# Shaping an antibody Fv against Brugia malayi cystatin cpi-2

This site on cystatin cpi-2 from Brugia malayi poses a mixed chemical problem. A tryptophan, a proline and a valine-rich stretch offer nonpolar surface, but they lie among carboxylates that are costly to strip of water. An antibody has to cover the former while leaving the latter paired or solvated.

Every structure here is predicted, and every change in binding is a model's assessment of that structure, with nothing measured.

Target sequence: LIHRREIPHMESKGQMQRGQVLLGGWQERSPEDNEILELLPSVLTKVNQQSNDEYHLMPIKLLNVSSQVVAGVKYKMEVQVARSECKKSASEQVNLKTCKKLEGHPDQVMTLEVWEKPWEDFLQVNILETKVLSSV

Starting Fv: VH: EVQLVESGGGLVQPGGSLRLSCAASGFTFSDHHMNWVRQAPGKGLEWVSWISKDGSRTYYADSVKGRFTISRDNAKNSLSLQMNSLRDEDTAVYYCARDEKKGKLIAMDVWGQGTTVTVSS VL: DIQMTQSPSSVSASVGDRVTITCRASQGIDDYLAWYQQKPGKAPKFLIYADGTLQSGVPSRFSGSGSGTDFTLTISSLQPEDFATYYCLQKYDIPFTFGGGTKVEIK

Here is the predicted structure of the unmutated complex.
């Protein structure tokens, strides 16, 4: 699916701006988008609140992401995560950015639906699917 | 006393740049999302930009997107607005304002006195 | 973008009068609206949330109500210090938008 972004009347007549519009008004976003990457620790904090795992999961890599403009922004993303050395039983507030990956466990890929409205301090995360990777 | 004080306004030519500052005192600055709001002479209020309390999320009105950059330094209790590629229609008094929240309801409960930006040939 | 239509644009009133100002949103915004007062040459001052909760120091003659698309600010008995311009602001979604303002003037 190829979209024309507004291209000025630039001399290059063959150059077309491209974007992908997914079904339902979703747009494909770059997994390298710093704004979205900065959101991941908060997203994983919400994931960890829904989990009975002894260890906090930490983000390893954003694999893909799309977004939808609503009241706020909804994202659908696949995130590679791993158990961290940070235990949930610790009494201190955890900072996922400083946690280290717990070795000896396979990574997981989670499919998440995320809805943020930062002006309301609102962040909602739904876990849609979790797959354990076969190699560590 | 809770206080916000803007500075950095002035006269600038179209296409020029200007950096506004807002000094916060009397409250924990890092606990509050912040706004810039402007008012052109004889006109109503226009929201310009918003930044989250930790600085990780920012939003802009379409009229300034790509030209203005909001930032904050929580260690210095300061909010900034970098304004580039200024236009005549950017002429306004610029206010900084802090968000205060009641449940989901949000209001800008404290405002600075404003600083005037004039963009003129 | 959510457009906020404020009416009337101005009203002439006497001390003691009841004044009602309305804002209408171009789409539902639940109760994510707040009211502000501005006097000439001064910064705006927050007054009241849509649910009627007053900012500290705001007199009880100010009241606010509404949800969805239609909101009102009422001054039950206008005082000399209430002659000002009043704005609503929605923070339901970006971009955040003000109404056009209502100027309350001495009759």

Numbering runs sequentially along each chain, without an antibody scheme. Binder residues are marked heavy or light, and unmarked residues belong to the target. Each variant is built on the best design so far, the incumbent, and compared with it.

## Variant 1: heavy W50E, light K91W and light D93W

Combining heavy W50E in CDR-H2 with light K91W and light D93W in CDR-L3 puts the design far behind in the prediction. At the start, heavy W50 rests against target P118 and W119, the light K91 backbone hydrogen-bonds to W119, and light D93 contacts A71 and G72. The variant cannot be placed reliably. Trading an indole for a carboxylate at an acidic site is a plausible liability, but the three effects cannot be separated.

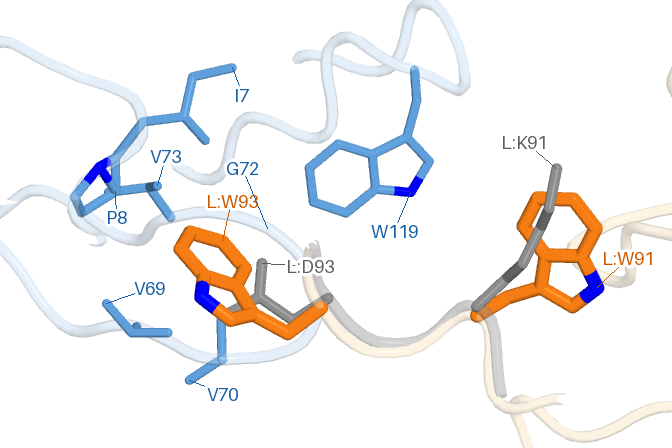
Light D93W and light K91W near target V69, V70, G72 and W119, with the old binder laid onto the new pose, old side chains gray, new ones orange and target residues blue. These views use one predicted model apiece and draw its polar contacts as dashes; only those that persist from model to model count as bonds in the text.

## Variant 2: light D93S

Light D93S alone is about level by the score and is not kept. The aspartate's packing on A71 and hydrogen bond to the G72 backbone give way to glancing contacts. The pose shifts, and heavy R57 gains a salt bridge to E38 while letting go of Y75 and P118, so gains and losses may cancel.

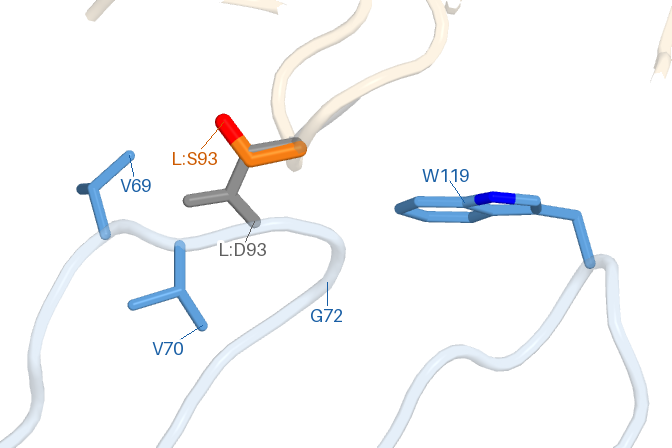
Light D93S beside target V69, V70, G72 and W119, with the old binder superimposed on the new pose.

## Variant 3: heavy H33R, light Y32H and light D93L

Heavy H33R, light Y32H and light D93L together are far inferior by the score. The original residues hydrogen-bond to D121, E120 and the G72 backbone, respectively. Disturbing polar contacts in three loops at once may be too much, though there is no trustworthy pose to check this against.

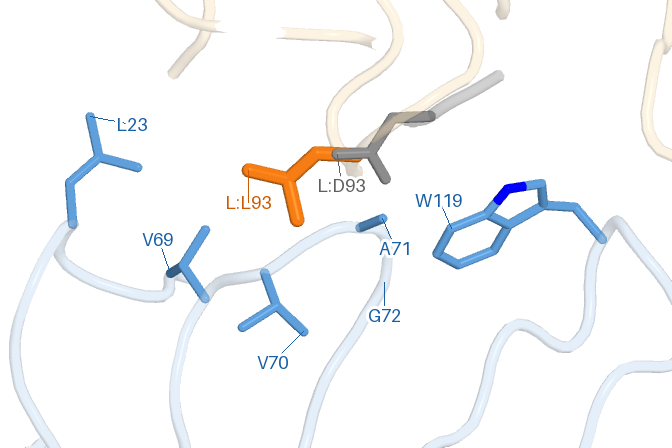
Light D93L with target L23, V69, V70, A71, G72 and W119.

## Variant 4: heavy Y59H, light K91W and light F96M

With heavy Y59H, light K91W and light F96M, the design comes out far ahead in the prediction and becomes the incumbent. Light W91 keeps the backbone hydrogen bond to W119 and adds packing against it, while light M96 takes over the phenylalanine's contact with the same residue. In CDR-H2, heavy H59 still touches W119 and now hydrogen-bonds to E35. The pose shifts, bringing heavy R57 against E38 and L39.

A snugger enclosure of the target tryptophan is a reasonable reading, although no single mutation can claim the gain.

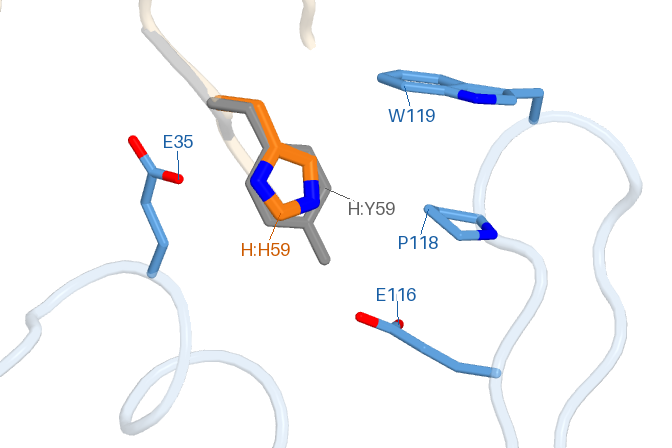
Heavy Y59H among target E35, E116, P118 and W119, with the old binder laid onto the new pose.

## Variant 5: heavy H59Y

The reversion heavy H59Y roughly ties in the prediction, so histidine stays. Tyrosine hydrogen-bonds to E116 instead of E35 and leans on P118 instead of W119. Either polar ring seems to serve, which points to the light-chain pair as the likelier source of the preceding gain.

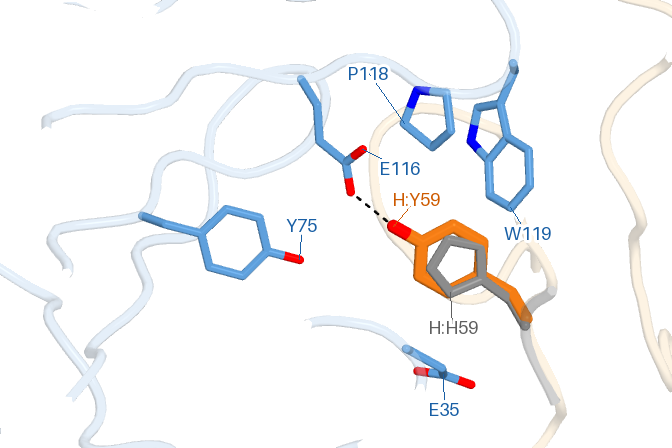
Heavy H59Y with target E35, Y75, E116, P118 and W119.

## Variant 6: heavy S56I

Heavy S56I in CDR-H2 is probably inferior by the score and is dropped. Serine and isoleucine both merely graze E38, so the added hydrocarbon appears to find nothing to cover. New light-chain contacts with R18 bring no evident benefit.

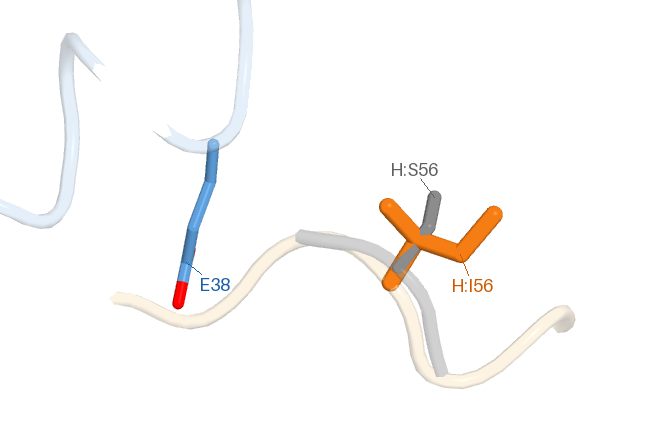
Heavy S56I next to target E38.

## Variant 7: heavy T58K, heavy K104F and light I94F

The set of heavy T58K, heavy K104F and light I94F comes out far behind in the prediction, without a dependable pose. In the incumbent, heavy T58 hydrogen-bonds to E38 through both backbone and side chain, heavy K104 only brushes E120, and light I94 nestles against V73, P118 and W119. Losing the hydroxyl or crowding the isoleucine's niche could each contribute.

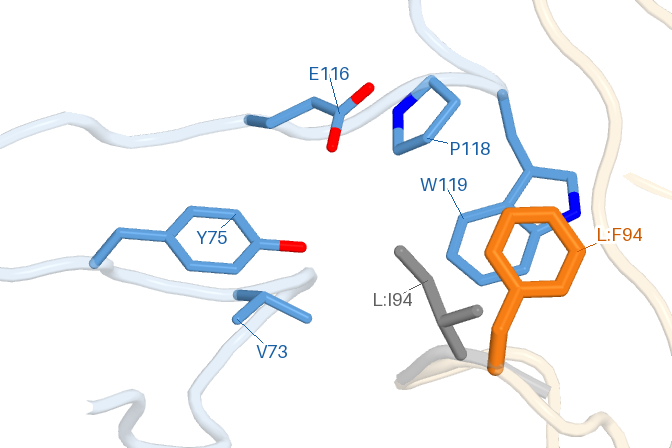
Light I94F among target V73, Y75, E116, P118 and W119.

## Variant 8: light M96Y

On its own, light M96Y is far inferior by the score. Methionine lies against W119, whereas the tyrosine variant yields no convincing complex. A rigid ring tipped with a hydroxyl may not fit where a flexible thioether can adapt.

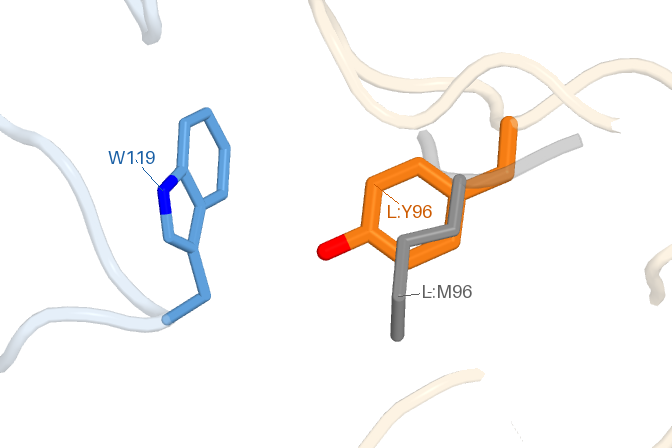
Light M96Y beside target W119.

## Variant 9: light D93S

Tried on the present incumbent, light D93S comes out ahead in the prediction and is carried forward. Serine gives up the aspartate's packing on V69 but retains the backbone hydrogen bond to W119. Elsewhere, light Y32 engages E120 and heavy R57 pairs with E38, although heavy K53 loses its salt bridge to D121.

Shedding a negative charge near an acidic surface may help. Since the same mutation is neutral in variant 2, any benefit seems to depend on the surrounding residues and pose.

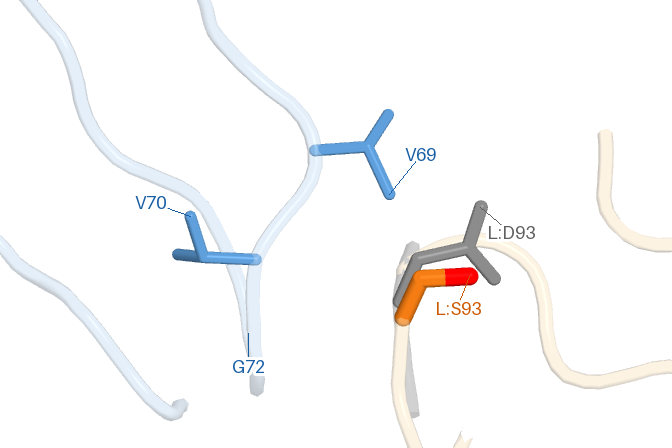
Light D93S with target V69, V70 and G72.

## Variant 10: heavy H59Y, light W91M and light M96F

Heavy H59Y, light W91M and light M96F leave the design far behind in the prediction. Light M91 preserves the backbone hydrogen bond but loses the indole's packing on W119 and E120, while light F96 still touches W119. Because heavy H59Y alone is neutral in variant 5, suspicion falls on the two light-chain mutations.

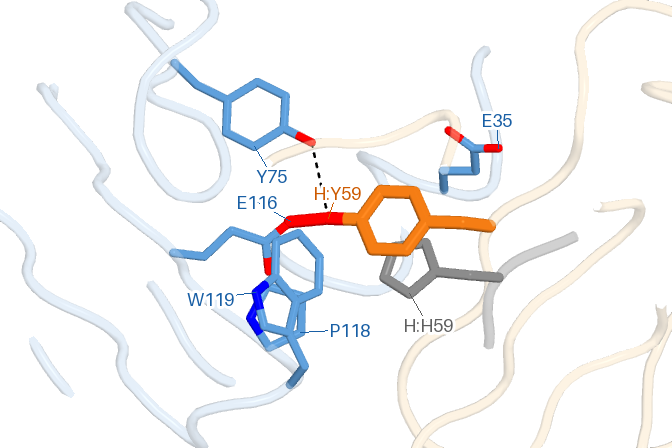
Heavy H59Y near target E35, Y75, E116, P118 and W119.

## Variant 11: light Y92M

Light Y92M in CDR-L3 proves far inferior by the score. Methionine still covers V70 and A71 and keeps the main-chain hydrogen bond with G72, but the tyrosine's bond to the A71 backbone is gone. Contacts with E38 and E120 also fall away elsewhere. Nonpolar bulk alone apparently cannot replace the phenol.

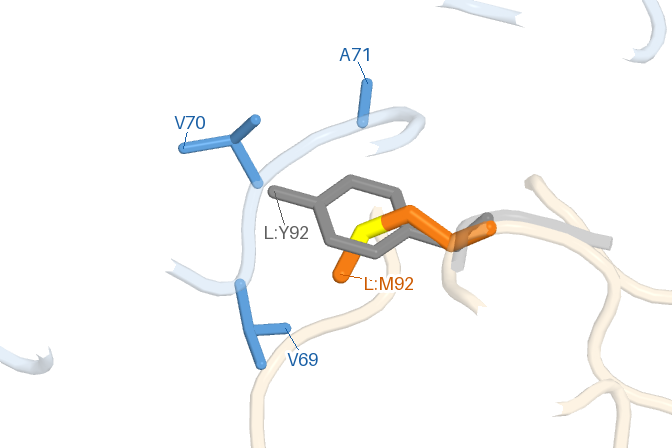
Light Y92M against target V69, V70 and A71.

## Variant 12: heavy H59Y, light W91R and light M96F

The combination of heavy H59Y, light W91R and light M96F comes out behind in the prediction. Heavy Y59 again reaches E116, and light F96 contacts W119. Light R91 keeps only the backbone hydrogen bond, neither replacing the indole's packing nor forming a salt bridge. In this combination, positive charge seems a poor exchange for aromatic surface.

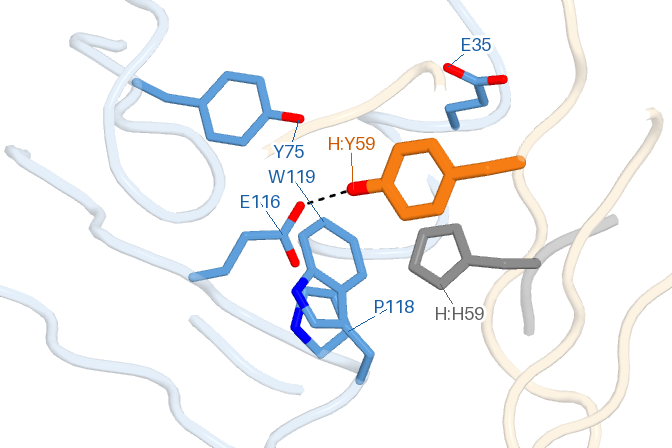
Heavy H59Y alongside target E35, Y75, E116, P118 and W119.

## Variant 13: heavy H33K

Heavy H33K in CDR-H1 is inferior by the score. The histidine's hydrogen bond to D121 becomes a salt bridge, and lysine also reaches the backbones of P118 and W119. These local contacts do not explain the result. The cost may lie in desolvating the lysine, or in the contacts lost between heavy R57 and E38 and between heavy H59 and E35.

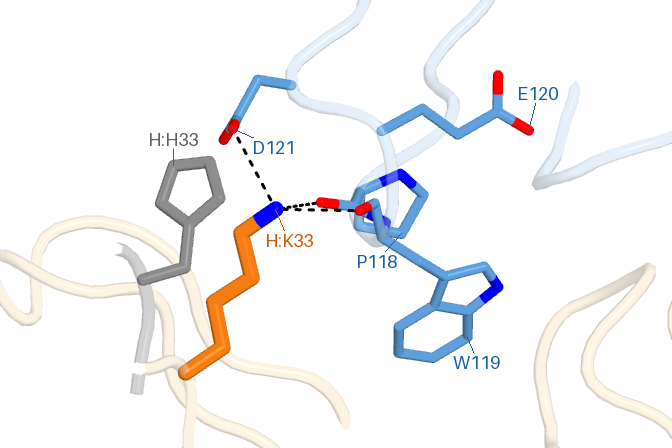
Heavy H33K with target P118, W119, E120 and D121.

## Variant 14: light Y92A

Light Y92A falls far behind in the prediction. The main-chain bond with G72 survives, but alanine loses both the packing on V70 and A71 and the hydrogen bond to A71. Together with the methionine result, this suggests that the target loop needs the whole tyrosine side chain.

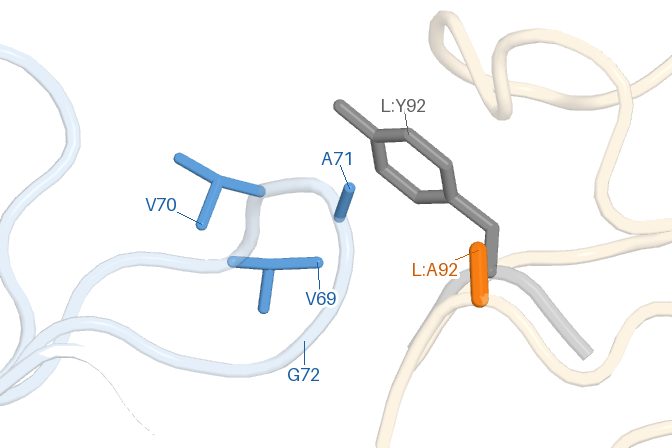
Light Y92A beside target V69, V70, A71 and G72.

## Variant 15: heavy W50V, light Y32L and light M96F

A variant carrying heavy W50V, light Y32L and light M96F is far inferior by the score, and its pose is uncertain. It removes the heavy-chain indole that covers P118 and W119, takes away the CDR-L1 phenol that contacts A71 and E120, and alters another neighbour of W119. Lost aromatic packing is a likely cause, but the blame cannot be apportioned.

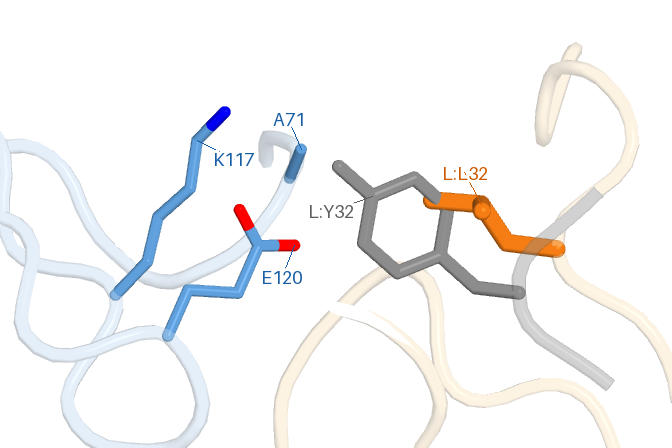
Light Y32L with target A71, K117 and E120.

## Variant 16: heavy E100K

Heavy E100K in CDR-H3 is superior by the score and gives the new incumbent. Neither side chain touches the target consistently, and elsewhere heavy R57 loses its salt bridge to E38 and light Y32 its hold on E120. Direct contacts therefore do not account for the gain. Longer-range attraction to the acidic site is a plausible inference from the charge reversal.

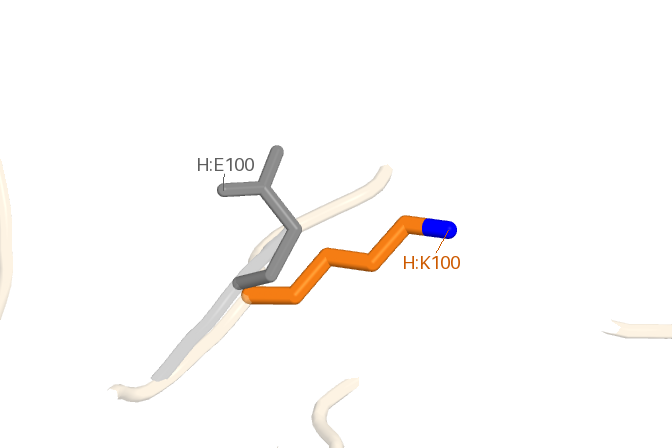
Heavy E100K, with the old binder laid onto the new pose and no target residue near enough to draw.

## Variant 17: heavy H59Y, heavy I106P and light M96F

Together, heavy H59Y, heavy I106P and light M96F come out far behind in the prediction. Heavy Y59 moves its hydrogen bond from E35 to E116, and light F96 stays against W119. In CDR-H3, proline keeps the isoleucine's contact with W119 but not E120, and heavy K101 loses its bond to the E120 backbone. Proline may distort the loop, though light M96F could share responsibility.

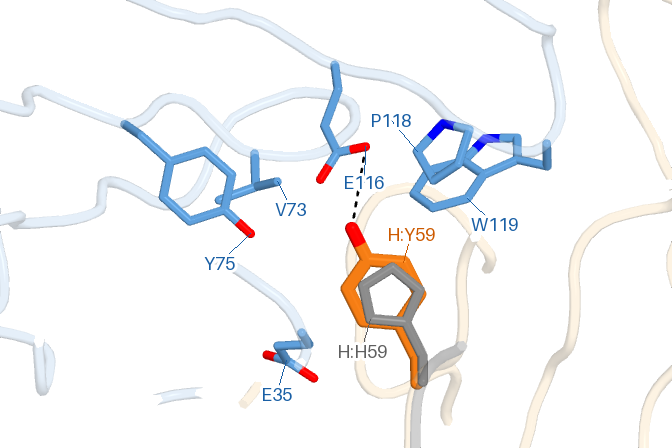
Heavy H59Y amid target E35, V73, Y75, E116, P118 and W119.

## Variant 18: heavy H59V

Heavy H59V is inferior by the score. Histidine hydrogen-bonds to E35 and lies against E35, P118 and W119, whereas valine scarcely reaches the target. Since tyrosine is tolerated, the position appears to need a ring's reach and a polar group.

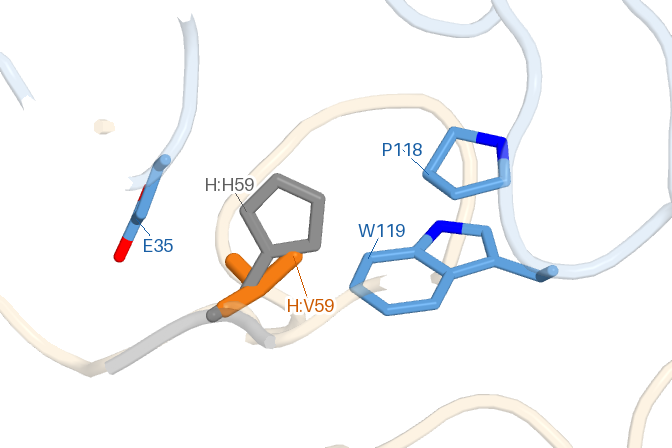
Heavy H59V with target E35, P118 and W119.

## The final design: heavy Y59H and E100K, light K91W, D93S and F96M

The best design overall is variant 16, which carries the mutations of variants 4 and 9 along with heavy E100K. It comes out far ahead of the starting Fv in the prediction, with a confidently modelled interface.

Final Fv: VH: EVQLVESGGGLVQPGGSLRLSCAASGFTFSDHHMNWVRQAPGKGLEWVSWISKDGSRTHYADSVKGRFTISRDNAKNSLSLQMNSLRDEDTAVYYCARDKKKGKLIAMDVWGQGTTVTVSS VL: DIQMTQSPSSVSASVGDRVTITCRASQGIDDYLAWYQQKPGKAPKFLIYADGTLQSGVPSRFSGSGSGTDFTLTISSLQPEDFATYYCLQWYSIPMTFGGGTKVEIK

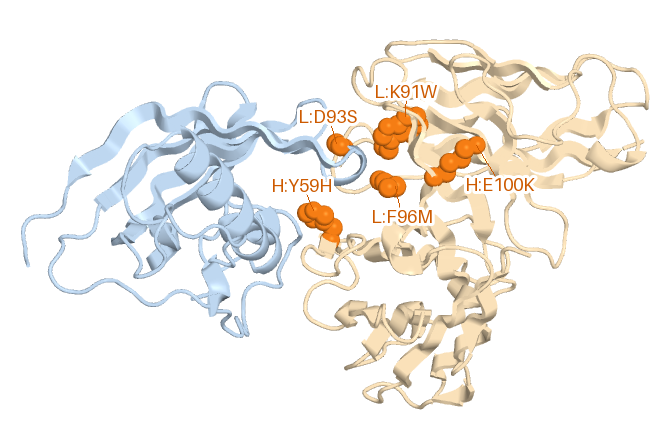
The whole final complex, with the target pale blue, the binder pale orange and side chains that differ from the start as orange spheres.

## What this target wants from a binder

The predictions favor a close nonpolar enclosure of target W119, built from heavy W50 and I106 and light W91, I94 and M96. Tryptophan at light 91 with flexible methionine at light 96 is the best pairing tried. Beside it, the target loop from V70 to G72 prefers tyrosine at light 92, which supplies both packing and a hydrogen bond, followed in this setting by a small neutral serine at light 93.

Around the acidic rim, the predictions favor a polar ring at heavy 59, either histidine or tyrosine, and histidine over lysine at heavy 33. Heavy K53 and K101 pair with target D121, heavy R57 with E116 and heavy K65 with E35, while heavy T58 hydrogen-bonds to E38. Lysine at heavy 100 improves predicted binding without a steady contact, but added positive charge does not help everywhere.

The clearest things to avoid are tyrosine at light 96, methionine or alanine at light 92, and valine at heavy 59. Replacing heavy W50, heavy I106 or light I94, or restoring phenylalanine at light 96, also looks risky, though that evidence comes only from combined mutations.